# Side-chain choices in a minibinder against a polyhydroxyalkanoic acid system protein

The target, a polyhydroxyalkanoic acid system protein from Vibrionaceae: MTILIERHHDRAHDDITMLSEKIAGQLEQEYGLTWSWHDDKMHIKHSAAKGFLHAEEGKITIQLQLMGFAAAFFATTIESHITEQLDKHLLAS

The starting minibinder, 89 residues long: STVKEKVASAMRKMIKAAKAGDDKKVMELLGKLFKEHGSDFVSYLAESKEIFDLADELLDAIGDKKFRRDLKKIFSFLEIVHRLTKLFS

Computed backbone of the complex, before any changes:
């Protein structure tokens, strides 16, 4: 199952890039997340999902492809949580 | 009662079911928790020691190795999802 979320934002692209790298590095050590940059997208991979975060001028796109157990059972919760947190954080600006 | 207390209560019921070997009941209760309080559960799993400790206790109570491993992968990914959303806070 694929989750696709797009939101508008006012944050500087470089700020989001630096913050993304910091958080991904912490998650790699703690939870086995791998990540790499490709074409301005932060690609992520985990045993339960893979996908990317793409920060553009004024827009953030998150795409996740859920795998196995997560796809069948948790997809709605994951999508709702991302949506709620992005709306909370971006609209509060 | 607060949403956090409702989540904790649901998790204690899941732990009881897991100790009884009723993995199907664990999944049923988990599905209900996600439907009713899923986004809050994800936040608490990442930010609350109480909920995190209950999740560890649940995982320890599950006897089926495959089920325990699969659920651990999911809880780990839910924490990742929450922390990734902090890019925008």
């Amino acid at each position: 199952m694929t989750i696709l979320i797009e939101r508008h934002h006012d944050r500087a692209h470089d700020d989001i890039t630096m913050l993304s790298e910091k958080i991904a590095g912490q998650l790699e050590q703690e939870y086995g997340l791998t990540w790499s940059w490709h074409d301005d997208k932060m690609h992520i991979k985990h045993s339960a999902a893979k996908g990317f975060l793409h920060a553009e001028e004024g827009k953030i796109t998150i795409q996740l492809q859920l795998m196995g157990f997560a796809a069948a059972f948790f997809a709605t919760t994951i999508e709702s949580h991302i949506t709620e947190q992005l709306d909370k954080h971006l609209l509060a600006s | 009662s607060t949403v956090k207390e409702k989540v904790a209560s649901a998790m204690r019921k899941m732990i009881k079911a897991a100790k009884a070997g009723d993995d199907k009941k664990v999944m049923e209760l988990l599905g209900k928790l996600f439907k009713e309080h899923g986004s809050d559960f994800v936040s608490y799993l990442a930010e609350s020691k109480e909920i995190f400790d209950l999740a560890d206790e649940l995982l320890d109570a599950i006897g089926d190795k495959k089920f325990r491993r699969d659920l651990k992968k999911i809880f780990s990914f839910l924490e990742i999802v929450h922390r990734l959303t902090k890019l925008f806070s």

The site is a largely hydrophobic surface of helices and strands. It includes target Ile23, Leu27 and Tyr31 along one helical stretch, and Phe69, Phe74, Ile78 and His81 along another. The binder lays helix 5 against it, supported by helices 2 and 3.

Nothing here is measured in a lab: structures and outcomes alike are computed. Each variant is made from the running best, initially the starting design.

## 1. Phe67 to Leu

Binder Phe67, in helix 5, only grazes target Phe69. Is predicted binding lower or higher with Leu?

Neither; it is essentially the same, and Phe stays. Leu67 makes no lasting contact, and binder Phe34 loses target Phe73. Both contacts seem to contribute little.

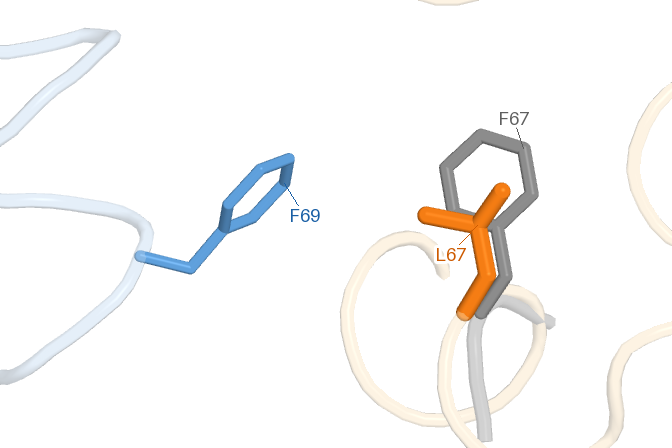
Phe67 to Leu beside target Phe69, with the old side chain gray, the new one orange and the target blue. Throughout, dashed lines are the polar contacts of just the one model drawn; a bond that most other predictions lack is treated as absent in the text.

## 2. Leu71 to Ser

Binder Leu71, in helix 5, brushes target Phe69 and Phe74. True or false: with Ser, predicted binding falls below that of the running best.

True, so Leu stays. The variant cannot be placed reliably. Such light contacts hardly explain the loss; perhaps Leu supports the binder's own fold.

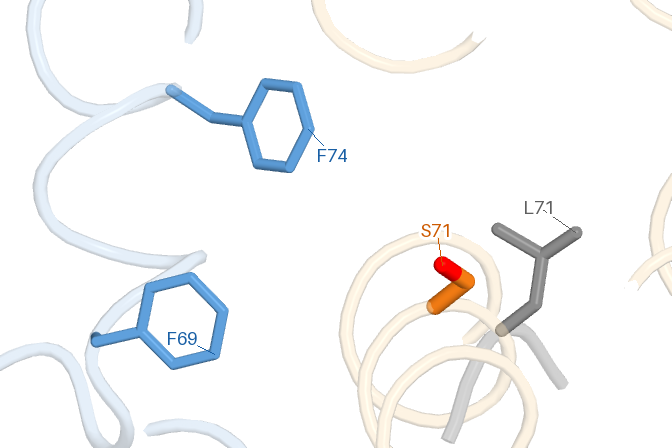
Leu71 to Ser, with target Phe69 and Phe74.

## 3. Ser89 to Glu

The binder's terminal Ser89 rests against target His89 and hydrogen-bonds through its backbone to target Arg11. Which is predicted to bind more strongly, the Glu variant or the running best?

Neither; they look equivalent, and Ser remains. Glu keeps both contacts, plausibly because a backbone bond asks little of the side chain.

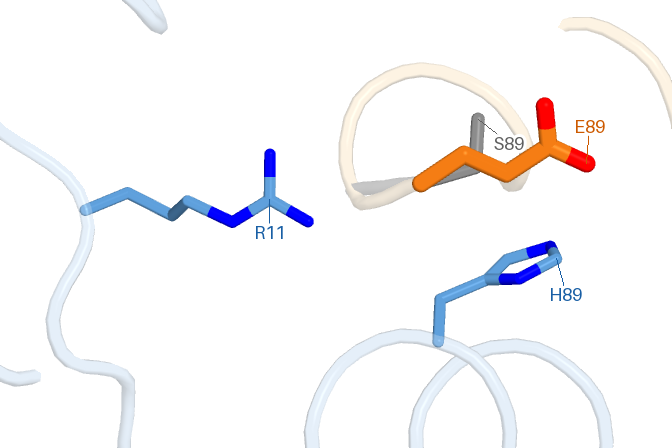
Ser89 to Glu, with target Arg11 and His89.

## 4. Glu79 to Ile

Binder Glu79, in helix 5, lies against target Tyr31 and hydrogen-bonds to it. Is the Ile variant predicted to be a stronger or weaker binder?

Stronger, and it becomes the running best. Ile79 meets Tyr31 without the hydrogen bond, while binder Leu30 and Phe34 lose target Phe73. A nonpolar side chain probably suits the tyrosine ring better than a charged one.

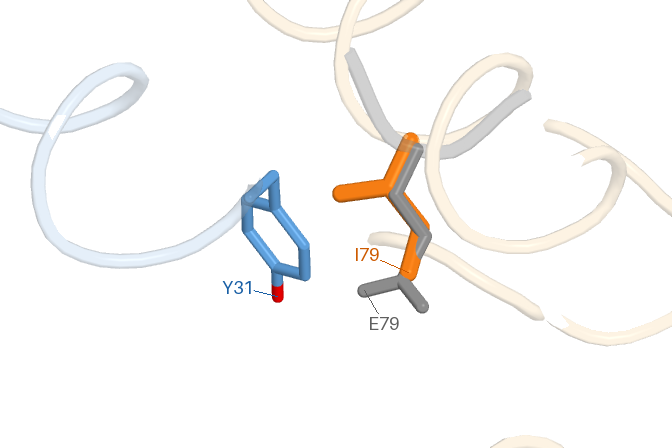
Glu79 to Ile, with target Tyr31.

## 5. Ile80 to His

Binder Ile80, in helix 5, nestles among target Leu27, Tyr31, Leu33 and His46. Does His lower or raise predicted binding?

It lowers it greatly, so Ile stays. No dependable bound structure emerges. A flat, polar ring is probably a poor match for this mostly nonpolar pocket.

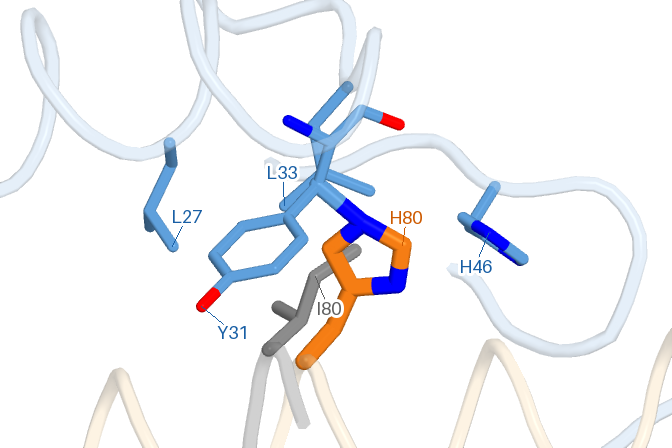
Ile80 to His, with target Leu27, Tyr31, Leu33 and His46.

## 6. Arg83 to Lys

Binder Arg83, in helix 5, touches target Leu27 and forms a salt bridge with target Glu30. True or false: Lys weakens predicted binding.

False; it does about as well, and Arg remains. Lys83 lies against target Leu27 and Tyr31 without the salt bridge, suggesting that the charge pair is dispensable or that the new packing offsets its loss.

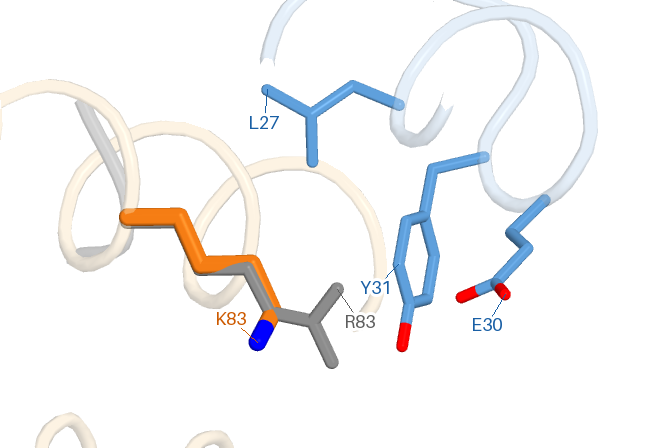
Arg83 to Lys, with target Leu27, Glu30 and Tyr31.

## 7. Lys73 to Phe

Binder Lys73, in helix 5, leans on Ser47 in a target loop. Rank the Phe variant against the running best: which has the stronger predicted binding?

The running best, so Lys stays. The variant's placement is uncertain. A rigid aromatic ring may fit beside this loop less well than a flexible, charged chain.

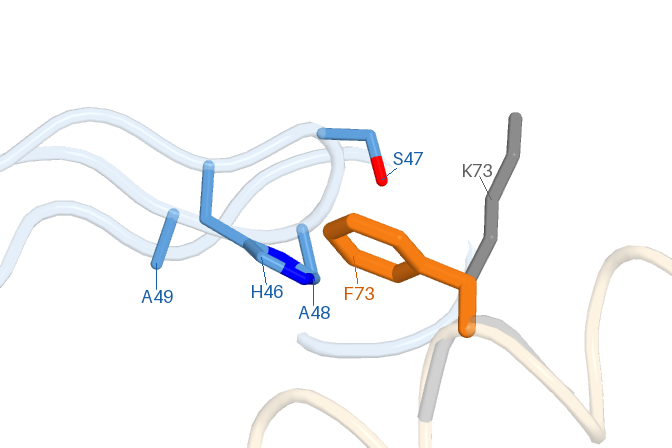
Lys73 to Phe, with the variant overlaid on the earlier design's pose, beside target His46, Ser47, Ala48 and Ala49.

## 8. Ile79 to Leu

Binder Ile79 contacts target Tyr31. Is the Leu variant expected to bind more strongly or more weakly?

Neither; it is about on par, and Ile is kept. Leu79 still meets Tyr31. Binder Leu30 regains target Phe73, binder Arg83 hydrogen-bonds to target Gln26, and binder Phe88 loses target Leu53. Nonpolar character seems to matter more here than branching.

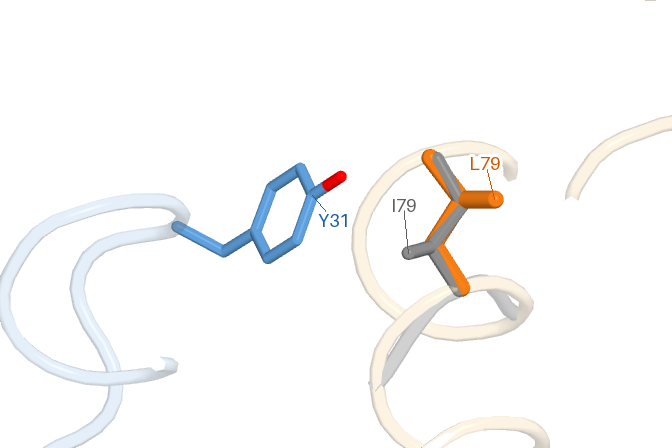
Ile79 to Leu, with target Tyr31.

## 9. Ile80 to Glu

Binder Ile80 occupies the pocket of target Leu27, Tyr31, Leu33 and His46. Is computed binding lower or higher with Glu?

Far lower, and Ile stays. The complex is too uncertain to show new contacts. Burying a carboxylate here would probably strip away its water with little compensation.

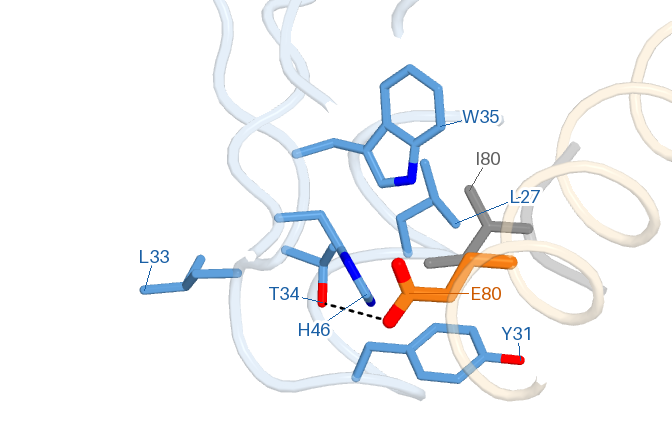
Ile80 to Glu, with target Leu27, Tyr31, Leu33, Thr34, Trp35 and His46.

## 10. Ile80 to Leu

Leu matches the size of binder Ile80, which sits among target Leu27, Tyr31, Leu33 and His46. True or false: this mutation leaves predicted binding weaker.

True, by a wide margin, and Ile is retained. No reliable arrangement is found. Since His, Glu and Leu all fare badly, the pocket appears to need isoleucine's shape as well as its hydrophobicity.

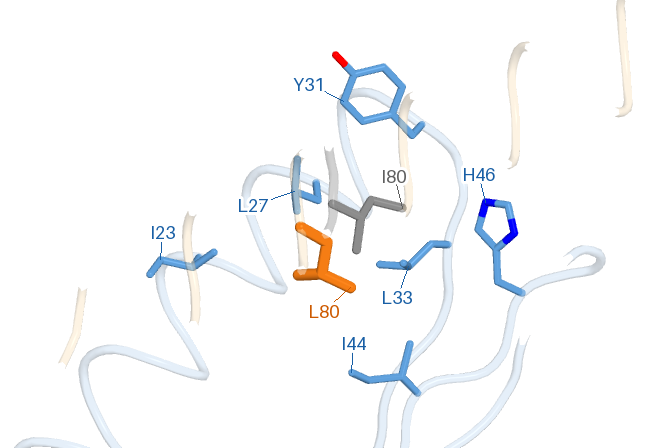
Ile80 to Leu, with target Ile23, Leu27, Tyr31, Leu33, Ile44 and His46.

## 11. Val81 to Phe

Binder Val81, in helix 5, presses against target Ile82. Which is modelled as the stronger binder, the Phe variant or the running best?

The running best, by far, so Val stays. The variant has no convincing placement, probably because the large ring cannot fit where Val sits.

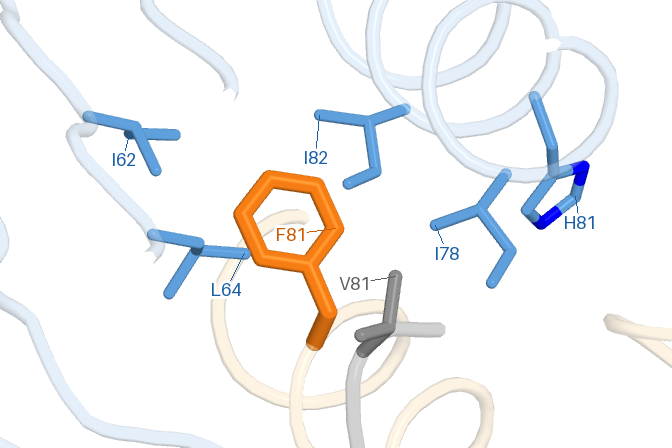
Val81 to Phe, with target Ile62, Leu64, Ile78, His81 and Ile82.

## 12. Val42 to Asn

Binder Val42, in helix 3, rests on target His81. Does Asn make a stronger or weaker predicted binder?

Much weaker, and Val remains. The bound geometry is unresolved. A polar amide may spoil close packing against the histidine or unsettle the binder's helix.

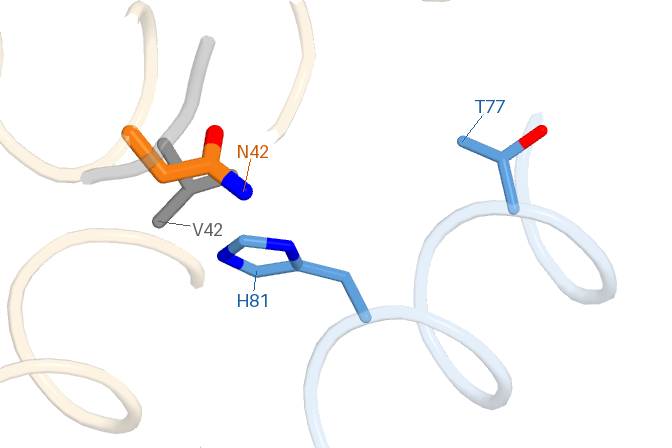
Val42 to Asn, with target Thr77 and His81.

## 13. Phe34 to Leu

Binder Phe34, in helix 2, contacts target Phe74. Is predicted binding lower or higher after mutation to Leu?

Far higher, and this becomes the running best. Leu34 keeps Phe74 and adds target Thr77, while binder Leu78 now reaches Phe74 too. The smaller side chain may let the helices settle more snugly against the target.

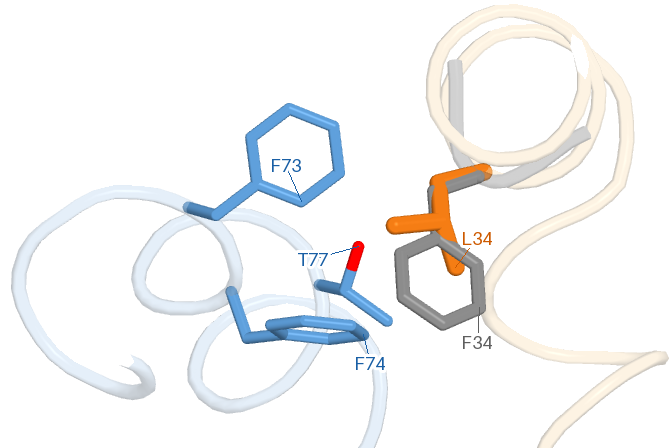
Phe34 to Leu, with target Phe73, Phe74 and Thr77.

## 14. Leu84 to Lys

Binder Leu84, in helix 5, sits against target Leu27. True or false: with Lys, the design is expected to bind less well.

True, far less well, so Leu stays. Lys84 instead touches target Ile23 and hydrogen-bonds to its backbone. That bond probably cannot repay the cost of placing a charge in nonpolar surroundings.

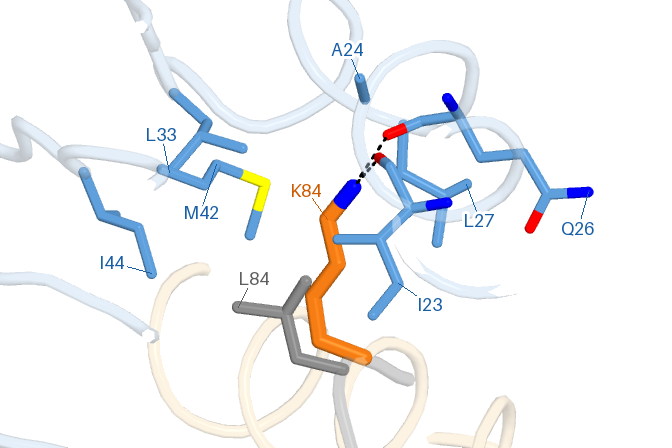
Leu84 to Lys, with target residues including Ile23, Leu27, Met42 and Ile44.

## 15. Leu87 to Ile

Binder Leu87, in helix 5, touches target Leu19, Ser20 and Ile23, and its backbone hydrogen-bonds to target Arg11. Which ranks higher in predicted binding, the Ile variant or the running best?

The variant appears stronger and is carried forward. Ile87 keeps Ser20 and Ile23 but loses Leu19 and the Arg11 bond. The contacts do not explain the gain, though the different branching may fit better.

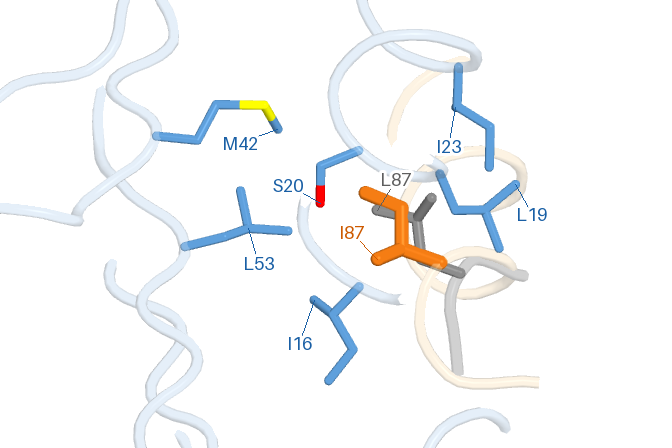
Leu87 to Ile, with target residues including Ile16, Leu19, Ser20 and Ile23.

## 16. Phe77 to Leu

Binder Phe77, in helix 5, spans target His46, Ala48, Ala49, Leu64 and Ile78. Is the Leu variant a stronger or weaker binder in the prediction?

Neither; it is roughly level, and Phe stays. Leu77 keeps only the alanines, while binder Ser76 gains a hydrogen bond to target His46 and binder Ile87 reaches target Ile16. These gains may offset the lost packing.

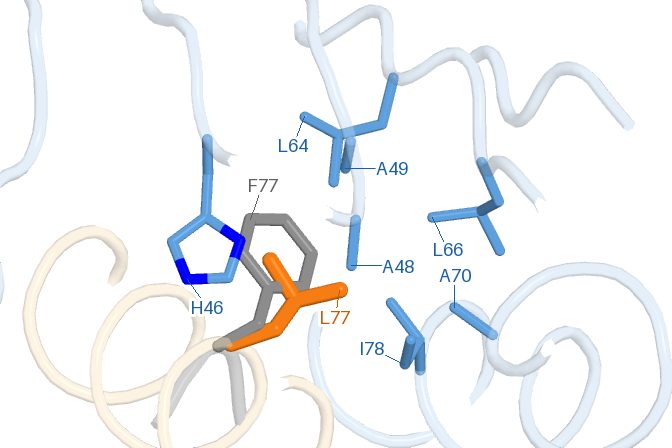
Phe77 to Leu, with target residues including His46, Ala48, Ala49, Leu64 and Ile78.

## What this target wants from a binder

The best design overall is variant 15, which combines Glu79 to Ile, Phe34 to Leu and Leu87 to Ile. Its interface is confidently modelled, and its predicted binding is far better than the starting design's.

Its sequence: STVKEKVASAMRKMIKAAKAGDDKKVMELLGKLLKEHGSDFVSYLAESKEIFDLADELLDAIGDKKFRRDLKKIFSFLIIVHRLTKIFS

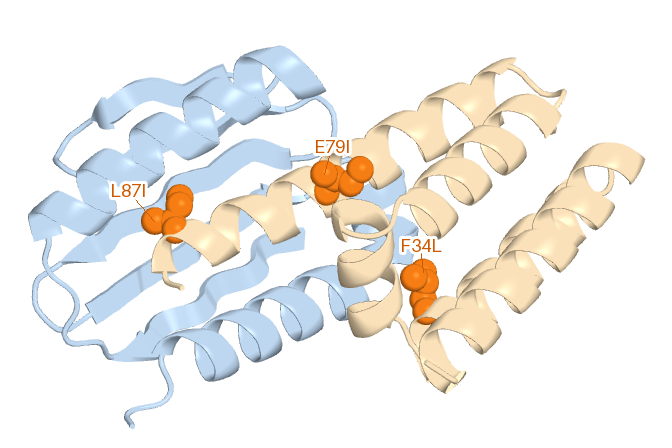
The whole final complex, with the target pale blue, the binder pale orange and the side chains that differ from the start as orange spheres.

The predictions favor a closely fitted hydrophobic face on binder helix 5. Its most sensitive tested positions are Ile80, in the pocket of target Leu27, Tyr31, Leu33 and His46; the small Val81, against target Ile82; and Leu84, against target Leu27 and Leu53. On helix 3, nonpolar Val42 appears similarly important beside target His81.

Around this core, the predictions favor binder Leu34 against target Phe74 and Thr77, Ile or Leu at binder position 79 against target Tyr31, and binder Ile87 against target Ser20 and Ile23. They also favor keeping binder Leu71 and Lys73, whereas positions 67, 77, 83 and 89 each tolerate the one alternative tried. Binder Ser39, Ile74 and Phe88 also engage the target but are untested.

The changes to avoid, by these predictions, are polar or charged side chains at binder positions 42, 71, 80 and 84, aromatic bulk at 73 and 81, and even a shift in branching at 80. Fit appears to count for more than side-chain size or an added hydrogen bond.